# Shaping a minibinder for a CGNR zinc finger protein

The target is a zinc finger CGNR domain-containing protein from Nocardiaceae, possibly just one domain of it, and the binder is a 68-residue minibinder. All structures and binding effects here come from evaluating computer-modelled interfaces, not from measurement.

Target sequence: MDWNWLGDHFALDVVNTVQLQRGTYVELIASAADLQEWAGLQGARVPETIPADADVDRFRLTRDHMLTLLRAVASDMEVPGDSVDHIDDIARRHPVTRRLDLGGGGGVGHVVGTSDPVDAIRARAASAVIDLLNGPDRARLSLCDAPRCGQLFLQDRPNQQWCCSACGNRARAARHHAKEKRGS

Starting design: MEKFLKVIEEMKKSPEDRVSVFYIYDLLKKNKDVDEEDIEDLMQYMDKKGLYFVTIEEFIKIVEKVVN

A model of the two together, with the target as the first chain:
């Protein structure tokens, strides 16, 4: 897997594991091994080890509700109530609390009330989505419309249309190609 | 519609009333009777409408509307 797009925001690292590409969806978490690979890049935010029999379908269900919610917000569309309910239900069942981490741990400590690794990830994901949408970064949330991307991203500047320059180049090239076909 | 019956039967096994369109996509891709063009048209329609969870009834209506 090429995971070089990770790191902007934990909620985005979760939802961008499925990506729209011209009427297809690319699923990046098809197995427990894929989830383990993804988790290894998240640091202390998620469990270090994902069991081989981990329930990736439960991860993907929460991811899909998160994606629905974030795409609705990014596109200024009506927010689906059942996706809000799913996120709120996770947060209620598996609360995430903060703790001081003044040692060599490097950051904000979190305590998740479940020992199940998938539910721990779902709990942190729900907390991250709630923080994103209740905070100032909500206004920065946008959808990359470049061919073969479909990622959600946080704008660094107003009017940013694509998540990176490579995506912008592909979008401009695709538009030029479409004009040549119609002009013939 | 007949080529979508196996997909619909698998959707009925879901414990939730609404089924993720990404799960439906997986079911469609596994079904040799369903054309790749129909899959692309269905997914584009649902994405354009912001529909990422659907009931079986909604999915059937979408198939009838999008697939000839």
């Amino acid at each position: 897997m090429d995971w070089n797009w990770l790191g902007d925001h934990f909620a985005l690292d979760v939802v961008n594991t499925v990506q729209l590409q011209r009427g297809t969806y690319v699923e990046l978490i098809a197995s427990a091994a894929d989830l383990q690979e993804w988790a290894g890049l998240q640091g202390a935010r998620v469990p270090e080890t994902i069991p081989a029999d981990a329930d990736v379908d439960r991860f993907r269900l929460t991811r899909d509700h998160m994606l629905t919610l974030l795409r609705a917000v990014a596109s200024d569309m009506e927010v689906p109530g059942d996706s809000v309910d799913h996120i709120d239900d996770i947060a209620r069942r598996h609360p995430v609390t903060r703790r001081l981490d003044l040692g060599g741990g490097g950051g904000v400590g979190h305590v998740v009330g479940t020992s199940d690794p998938v539910d721990a990830i779902r709990a942190r994901a729900a907390s991250a989505v709630i923080d994103l949408l209740n905070g100032p970064d909500r206004a920065r949330l946008s959808l990359c419309d470049a061919p073969r991307c479909g990622q959600l991203f946080l704008q660094d500047r107003p009017n940013q249309q694509w998540c990176c320059s490579a995506c912008g180049n592909r979008a401009r090239a695709a538009r030029h190609h479409a004009k040549e076909k119609r002009g013939s | 519609m007949e080529k979508f019956l196996k997909v619909i039967e698998e959707m009925k096994k879901s414990p939730e009333d609404r089924v993720s369109v990404f799960y439906i996509y997986d079911l469609l891709k596994k079904n040799k009777d369903v054309d790749e063009e129909d899959i692309e048209d269905l997914m584009q329609y649902m994405d354009k409408k912001g529909l990422y969870f659907v009931t079986i009834e909604e999915f059937i209506k979408i198939v009838e509307k999008v697939v000839n």

The binder sits across two neighboring surfaces. Its Tyr25, Glu40 and Met43 rest on a strand and turn formed by target residues 23 to 25. Its Ser20, Tyr52 and Phe53 lie along a target helix running through Asp64 and Arg71. Binder Phe22 spans the two, while binder Arg18 and Asp47 form salt bridges with target Asp82 and Arg71, respectively.

## 1. R18E/E40I

Binder Arg18, in a loop, pairs with target Asp82, and Glu40, in helix 3, rests against target Thr24. Once R18E/E40I is introduced, the predicted interaction weakens sharply. Ile40 touches target Gly23 and Thr24, but Glu18 puts a negative charge beside Asp82. Repulsion is a plausible cause, though neither mutation is tested alone.

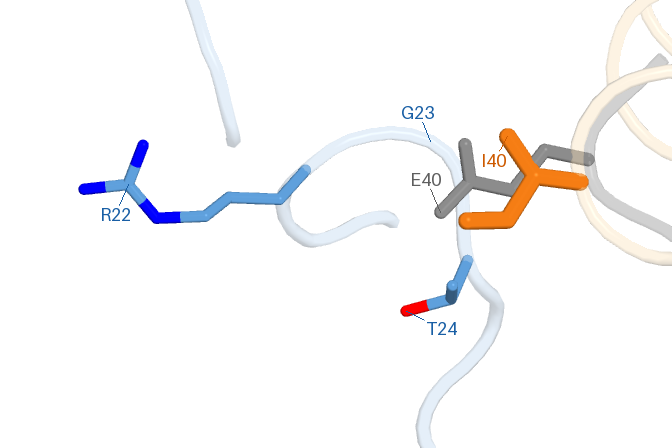
E40I beside target Arg22, Gly23 and Thr24, with the old side chain gray, the new one orange and target residues blue. Each close-up shows one of several predicted models, with close polar atoms joined by dashes; the text goes by what most predictions agree on, which may be fewer bonds.

## 2. F22L/D47W

Binder Phe22, in helix 2, touches target Val18, Tyr25, Asp64 and Leu67. Asp47, in helix 3, meets target Leu20 and Arg71. The pair is predicted to weaken affinity greatly, and no reliable pose emerges. Shrinking a central side chain could hurt, as could trading a salt bridge for a bulky ring.

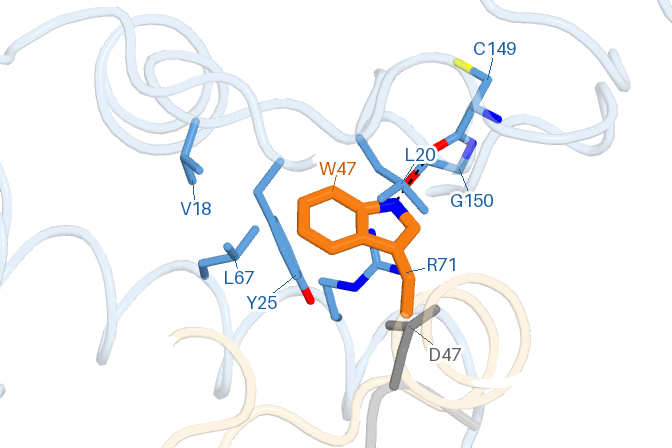
D47W among target Val18, Leu20, Tyr25, Leu67 and Arg71.

## 3. M43V

Binder Met43, in helix 3, lies against target Gly23 and Tyr25. Following M43V, the binder is expected to bind more tightly, and this becomes the best design so far. Valine keeps both contacts and adds target Thr24. Binder Asp47 trades its salt bridge for a hydrogen bond to target Tyr25, and Phe22 reaches target Leu20. The compact side chain may let the helix settle more snugly on the strand.

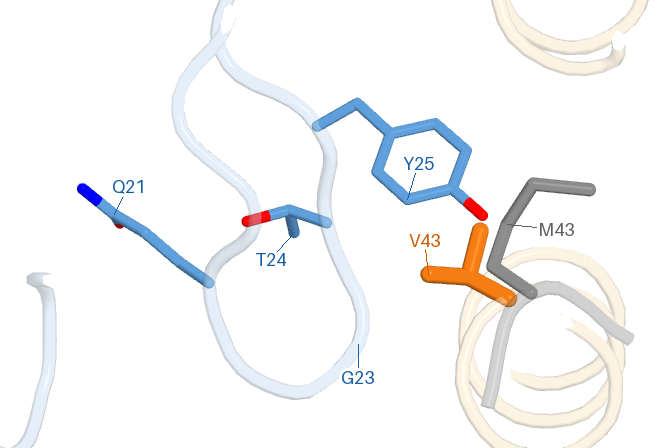
M43V with target Gln21, Gly23, Thr24 and Tyr25.

## 4. Y25N

The binder's Tyr25, in helix 2, leans on the target's Thr24 and Tyr25. The computed outcome of Y25N is no real change in binding, so it is not kept. Asn25 and binder Lys29 both hydrogen-bond to the backbone of target Tyr25, and Lys29 also to Thr24. Some packing on target Leu20 and Gly23 disappears, perhaps cancelling those gains.

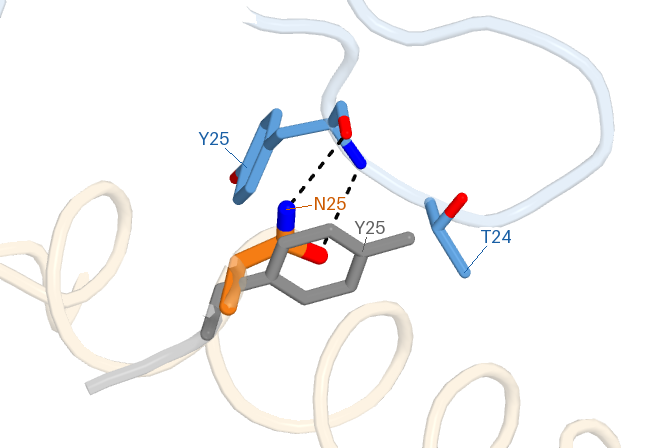
Y25N next to target Thr24 and Tyr25.

## 5. R18W/Q44A/G50I

Binder Arg18 pairs with target Asp82, Gln44 rests on target Arg22 and Gly23, and loop residue Gly50 grazes target Met77. These mutations make for a much worse predicted binder, with no dependable pose. Lost charge pairing, lost packing or a strained loop could each be responsible.

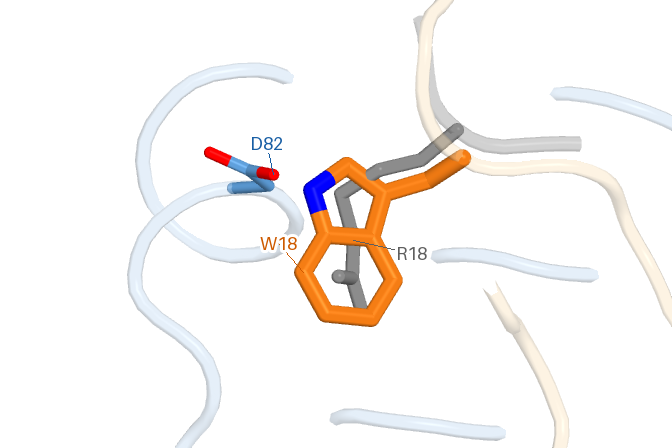
R18W near target Asp82.

## 6. I39V/E40Q/V43M

In binder helix 3, Ile39 brushes target Gly23, Glu40 rests on it, and Val43 covers Gly23 through Tyr25. With all three changed, the modelled interaction is far weaker. Positions 39 and 40 lose steady contact, and Met43 holds only target Tyr25. This fits variant 3's preference for valine, though the other mutations may add to the loss.

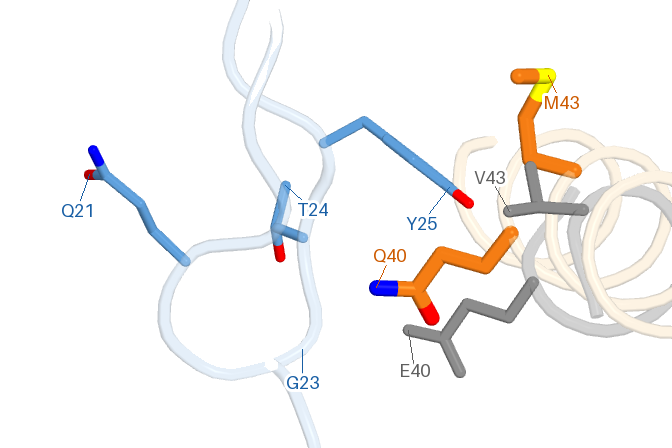
V43M and E40Q by target Gln21, Gly23, Thr24 and Tyr25.

## 7. D47M

Binder Asp47 packs against target Tyr25 and hydrogen-bonds to it. D47M is predicted to cut affinity steeply. Methionine still touches the ring, but the hydrogen bond goes, along with packing by binder Val21, Phe22 and Val43. With a hydroxyl and target Arg71 nearby, this spot probably wants a polar partner.

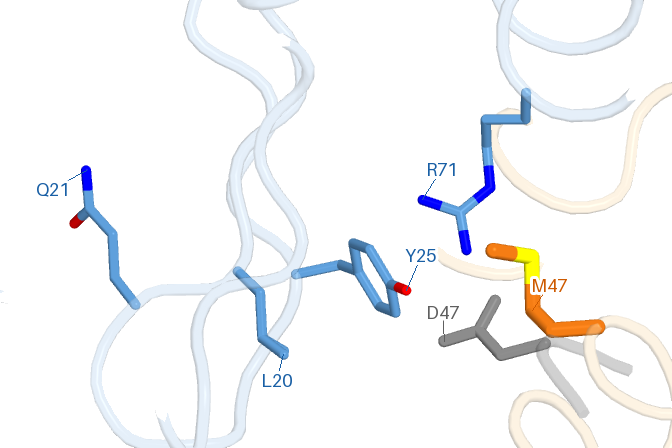
D47M amid target Leu20, Gln21, Tyr25 and Arg71.

## 8. R18Y/F22V

Binder Arg18 bridges to target Asp82, while Phe22 contacts target Val18, Leu20, Tyr25, Asp64 and Leu67. Following R18Y/F22V, the binder is expected to bind far less tightly. Tyr18 touches Asp82 without charge pairing, and Val22 misses both leucines. Binder Asp47 also swings from target Tyr25 back to Arg71. Valine may be too short for this pocket, although the mutations cannot be separated.

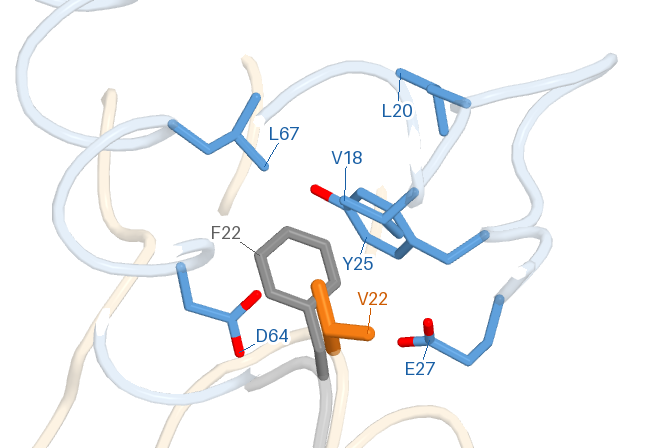
F22V facing target Val18, Leu20, Tyr25, Glu27, Asp64 and Leu67.

## 9. R18Y/V21Y/F53K

Alongside binder Arg18's link to target Asp82, Val21 touches target Tyr25, and loop residue Phe53 lies on target Leu61, Asp64 and His65. The computed outcome is a large loss of binding, with the pose left uncertain. Lysine is probably a poor substitute for a flat ring here, but either new tyrosine could also interfere.

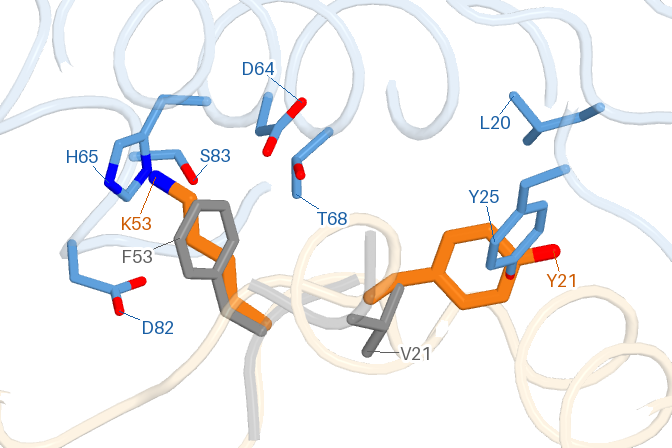
F53K and V21Y, laid onto the earlier design's pose, with target Tyr25, Asp64, His65, Thr68 and Asp82.

## 10. E40A/F53Y

Binder Glu40 touches target Gly23, and Phe53 sits on the target helix. These modest changes make for a far poorer predicted binder that finds no convincing pose. The added hydroxyl may not fit, or Glu40 may matter more than it appears. The contacts cannot say which.

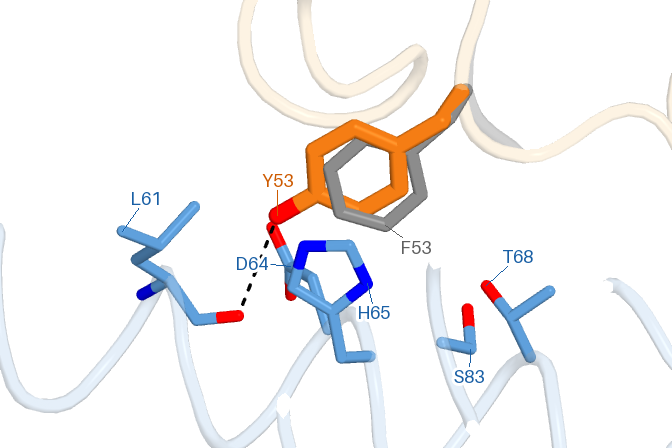
F53Y against target Leu61, Asp64, His65, Thr68 and Ser83.

## 11. Y25N/M46F

Binder Tyr25 rests on target Thr24 and Tyr25, and Met46, in helix 3, only skims that tyrosine. Once Y25N/M46F is introduced, the predicted interaction strengthens, and both mutations are carried forward. Asn25 and binder Lys29 form hydrogen bonds to the target strand, though binder Asp26 nears the like-charged target Glu27. Since Y25N alone was neutral, Phe46 seems to contribute, at least in this pairing. It hardly meets the target, so the contacts do not explain how.

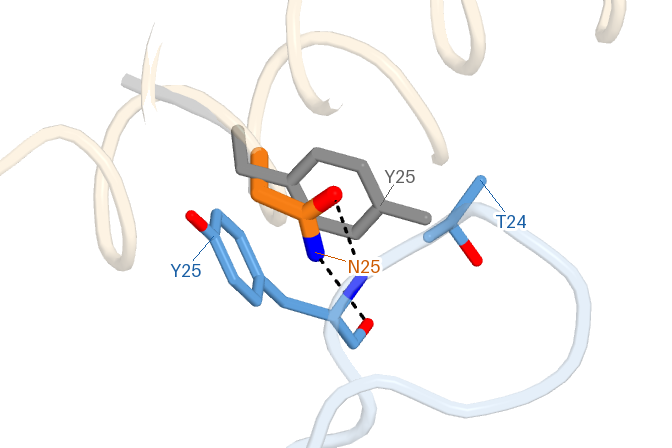
Y25N alongside target Thr24 and Tyr25.

## 12. F22E/E40F

Binder Phe22 fills its pocket between strand and helix, and Glu40 touches target Gly23. F22E/E40F lowers predicted affinity drastically and yields no trustworthy pose. A carboxylate among hydrophobic residues and beside target Asp64 is likely costly, though Phe40 may share the blame.

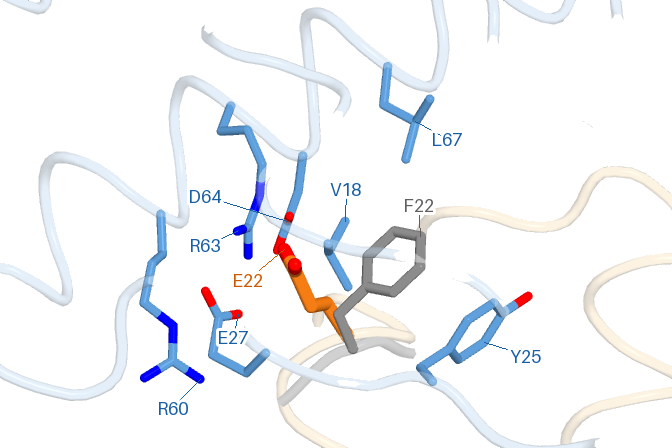
F22E, laid onto the earlier design's pose, with target Val18, Tyr25, Glu27, Asp64 and Leu67.

## 13. I39G/K48R/K49A

Binder Ile39 now packs against target Thr24, while Lys48 and Lys49 just reach target Arg71 and Met77, respectively. After these mutations, the binder is expected to hold much less tightly. None of the new residues keeps steady contact, and binder Lys29 loses its hydrogen bond to Thr24. Glycine removes packing and may also loosen helix 3.

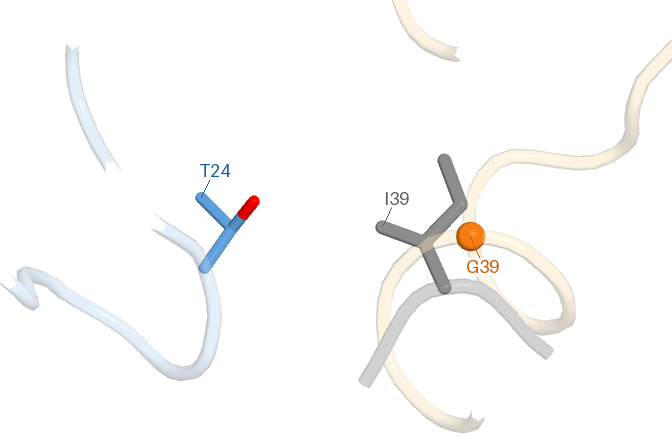
I39G beside target Thr24.

## 14. S20N

Binder Ser20, in a loop, nestles against target Asp64 and hydrogen-bonds to it. The modelled outcome of S20N is a large loss of binding. Asparagine keeps the hydrogen bond but not the packing, and a salt bridge from binder Asp26 to target Arg60 disappears. The site seems to need a small side chain as well as a donor.

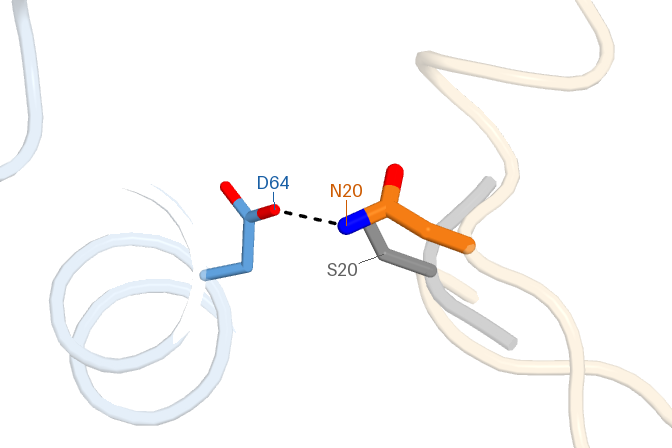
S20N next to target Asp64.

## 15. R18K/D47E/Y52G

By now binder Arg18 only grazes target Asp82. Asp47 hydrogen-bonds to target Tyr25 and, through a backbone contact, to Arg71. Loop residue Tyr52 lies on target Leu67, Thr68 and Arg71. The trio makes for a better predicted binder and becomes the best design so far.

Glu47 holds the Tyr25 hydrogen bond and an Arg71 salt bridge at once, and also touches target Leu20. Lys18 stays peripheral, and Gly52 gives up nearly all the tyrosine's contacts. Glutamate's longer reach is an appealing explanation, but no variant isolates it.

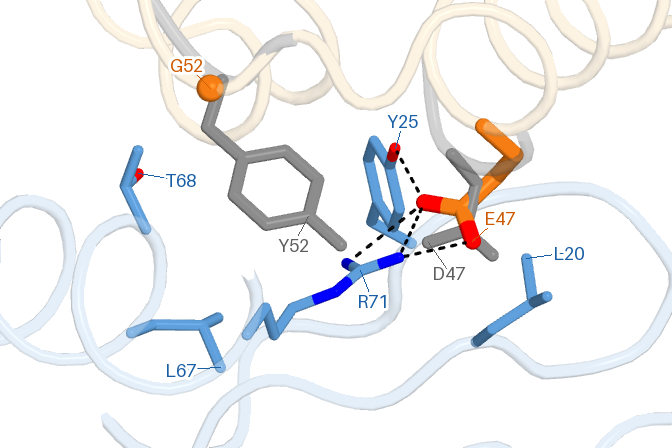
D47E and Y52G with target Leu20, Tyr25, Leu67, Thr68 and Arg71.

## 16. F22R/N25Y

Binder Phe22 occupies its pocket, and Asn25 bonds to the backbone of target Tyr25. With F22R/N25Y introduced, the predicted interaction weakens. Arg22 reaches the same four target residues but brings positive charge near target Arg71. The restored tyrosine regains target Thr24, while the hydrogen bonds from position 25 and binder Lys29 vanish. Either effect could account for the drop.

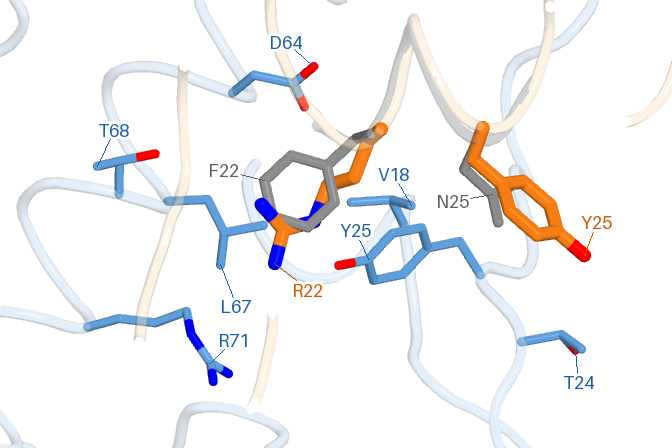
F22R and N25Y among target Val18, Thr24, Tyr25, Asp64, Leu67 and Arg71.

## 17. E16D/F46L/F53L

Binder Glu16, in a loop, touches target Leu61 and hydrogen-bonds to His65. Phe46 skims target Tyr25, and Phe53 covers target Leu61, Asp64, His65 and Thr68. Shortening all three reduces computed affinity. Asp16 loses the hydrogen bond, Leu46 remains marginal, and Leu53 keeps only His65 and Thr68. Thinner coverage of the target helix is the likely cost.

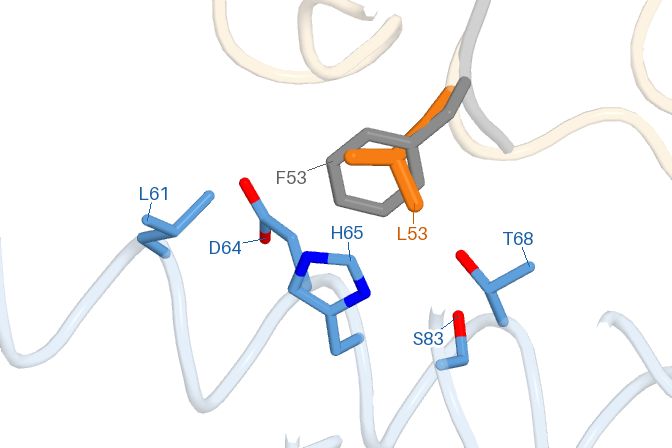
F53L by target Leu61, Asp64, His65, Thr68 and Ser83.

## 18. F22L/F53M

Binder Phe22 and Phe53 each contact four target residues and share Asp64. Following F22L/F53M, the binder is predicted to bind far less tightly. Leu22 loses target Leu67, and Met53 loses target Leu61 and Asp64. Hydrophobicity alone appears unable to replace the breadth of the two rings.

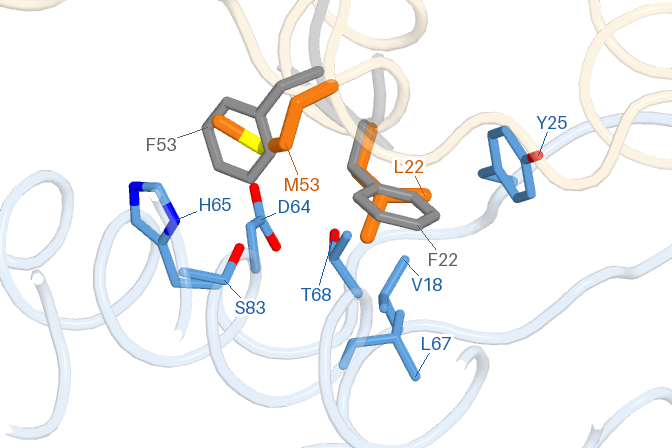
F22L and F53M with target Val18, Tyr25, Asp64, His65, Leu67 and Thr68.

## The best design

Variant 15 is the overall best, carrying R18K/Y25N/M43V/M46F/D47E/Y52G. Its predicted binding is far better than the starting design's, and its interface is modelled with confidence.

Final design: MEKFLKVIEEMKKSPEDKVSVFYINDLLKKNKDVDEEDIEDLVQYFEKKGLGFVTIEEFIKIVEKVVN

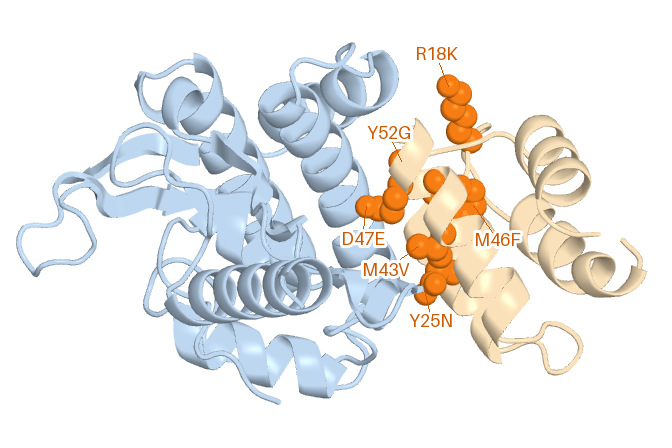
The final complex, with the target pale blue, the binder pale orange and side chains that differ from the start as orange spheres.

## What this target wants

The predictions favor phenylalanine at binder positions 22 and 53, one between the target's strand and helix, the other along that helix. Every replacement fared worse, although always alongside other mutations.

Single mutations give the clearest guidance: small, polar serine at 20 against target Asp64, compact valine at 43 on the strand, and an acid at 47. In the best design that acid is glutamate, reaching both target Tyr25 and Arg71.

Around these, binder Glu16 bonds to target His65, Asn25 and Lys29 bond to the strand, and Ile39 and Glu40 pack against target Thr24 and Gly23. Phe46 appears helpful with Asn25, position 18 fares best as a basic residue, and Tyr52 can be given up, at least alongside Lys18 and Glu47.

The predictions argue against smaller or charged residues at 22 and 53, a bulkier one at 20, a hydrophobic one at 47 and glycine at 39. They also suggest caution about placing like charges beside target Asp64, Arg71 or Asp82.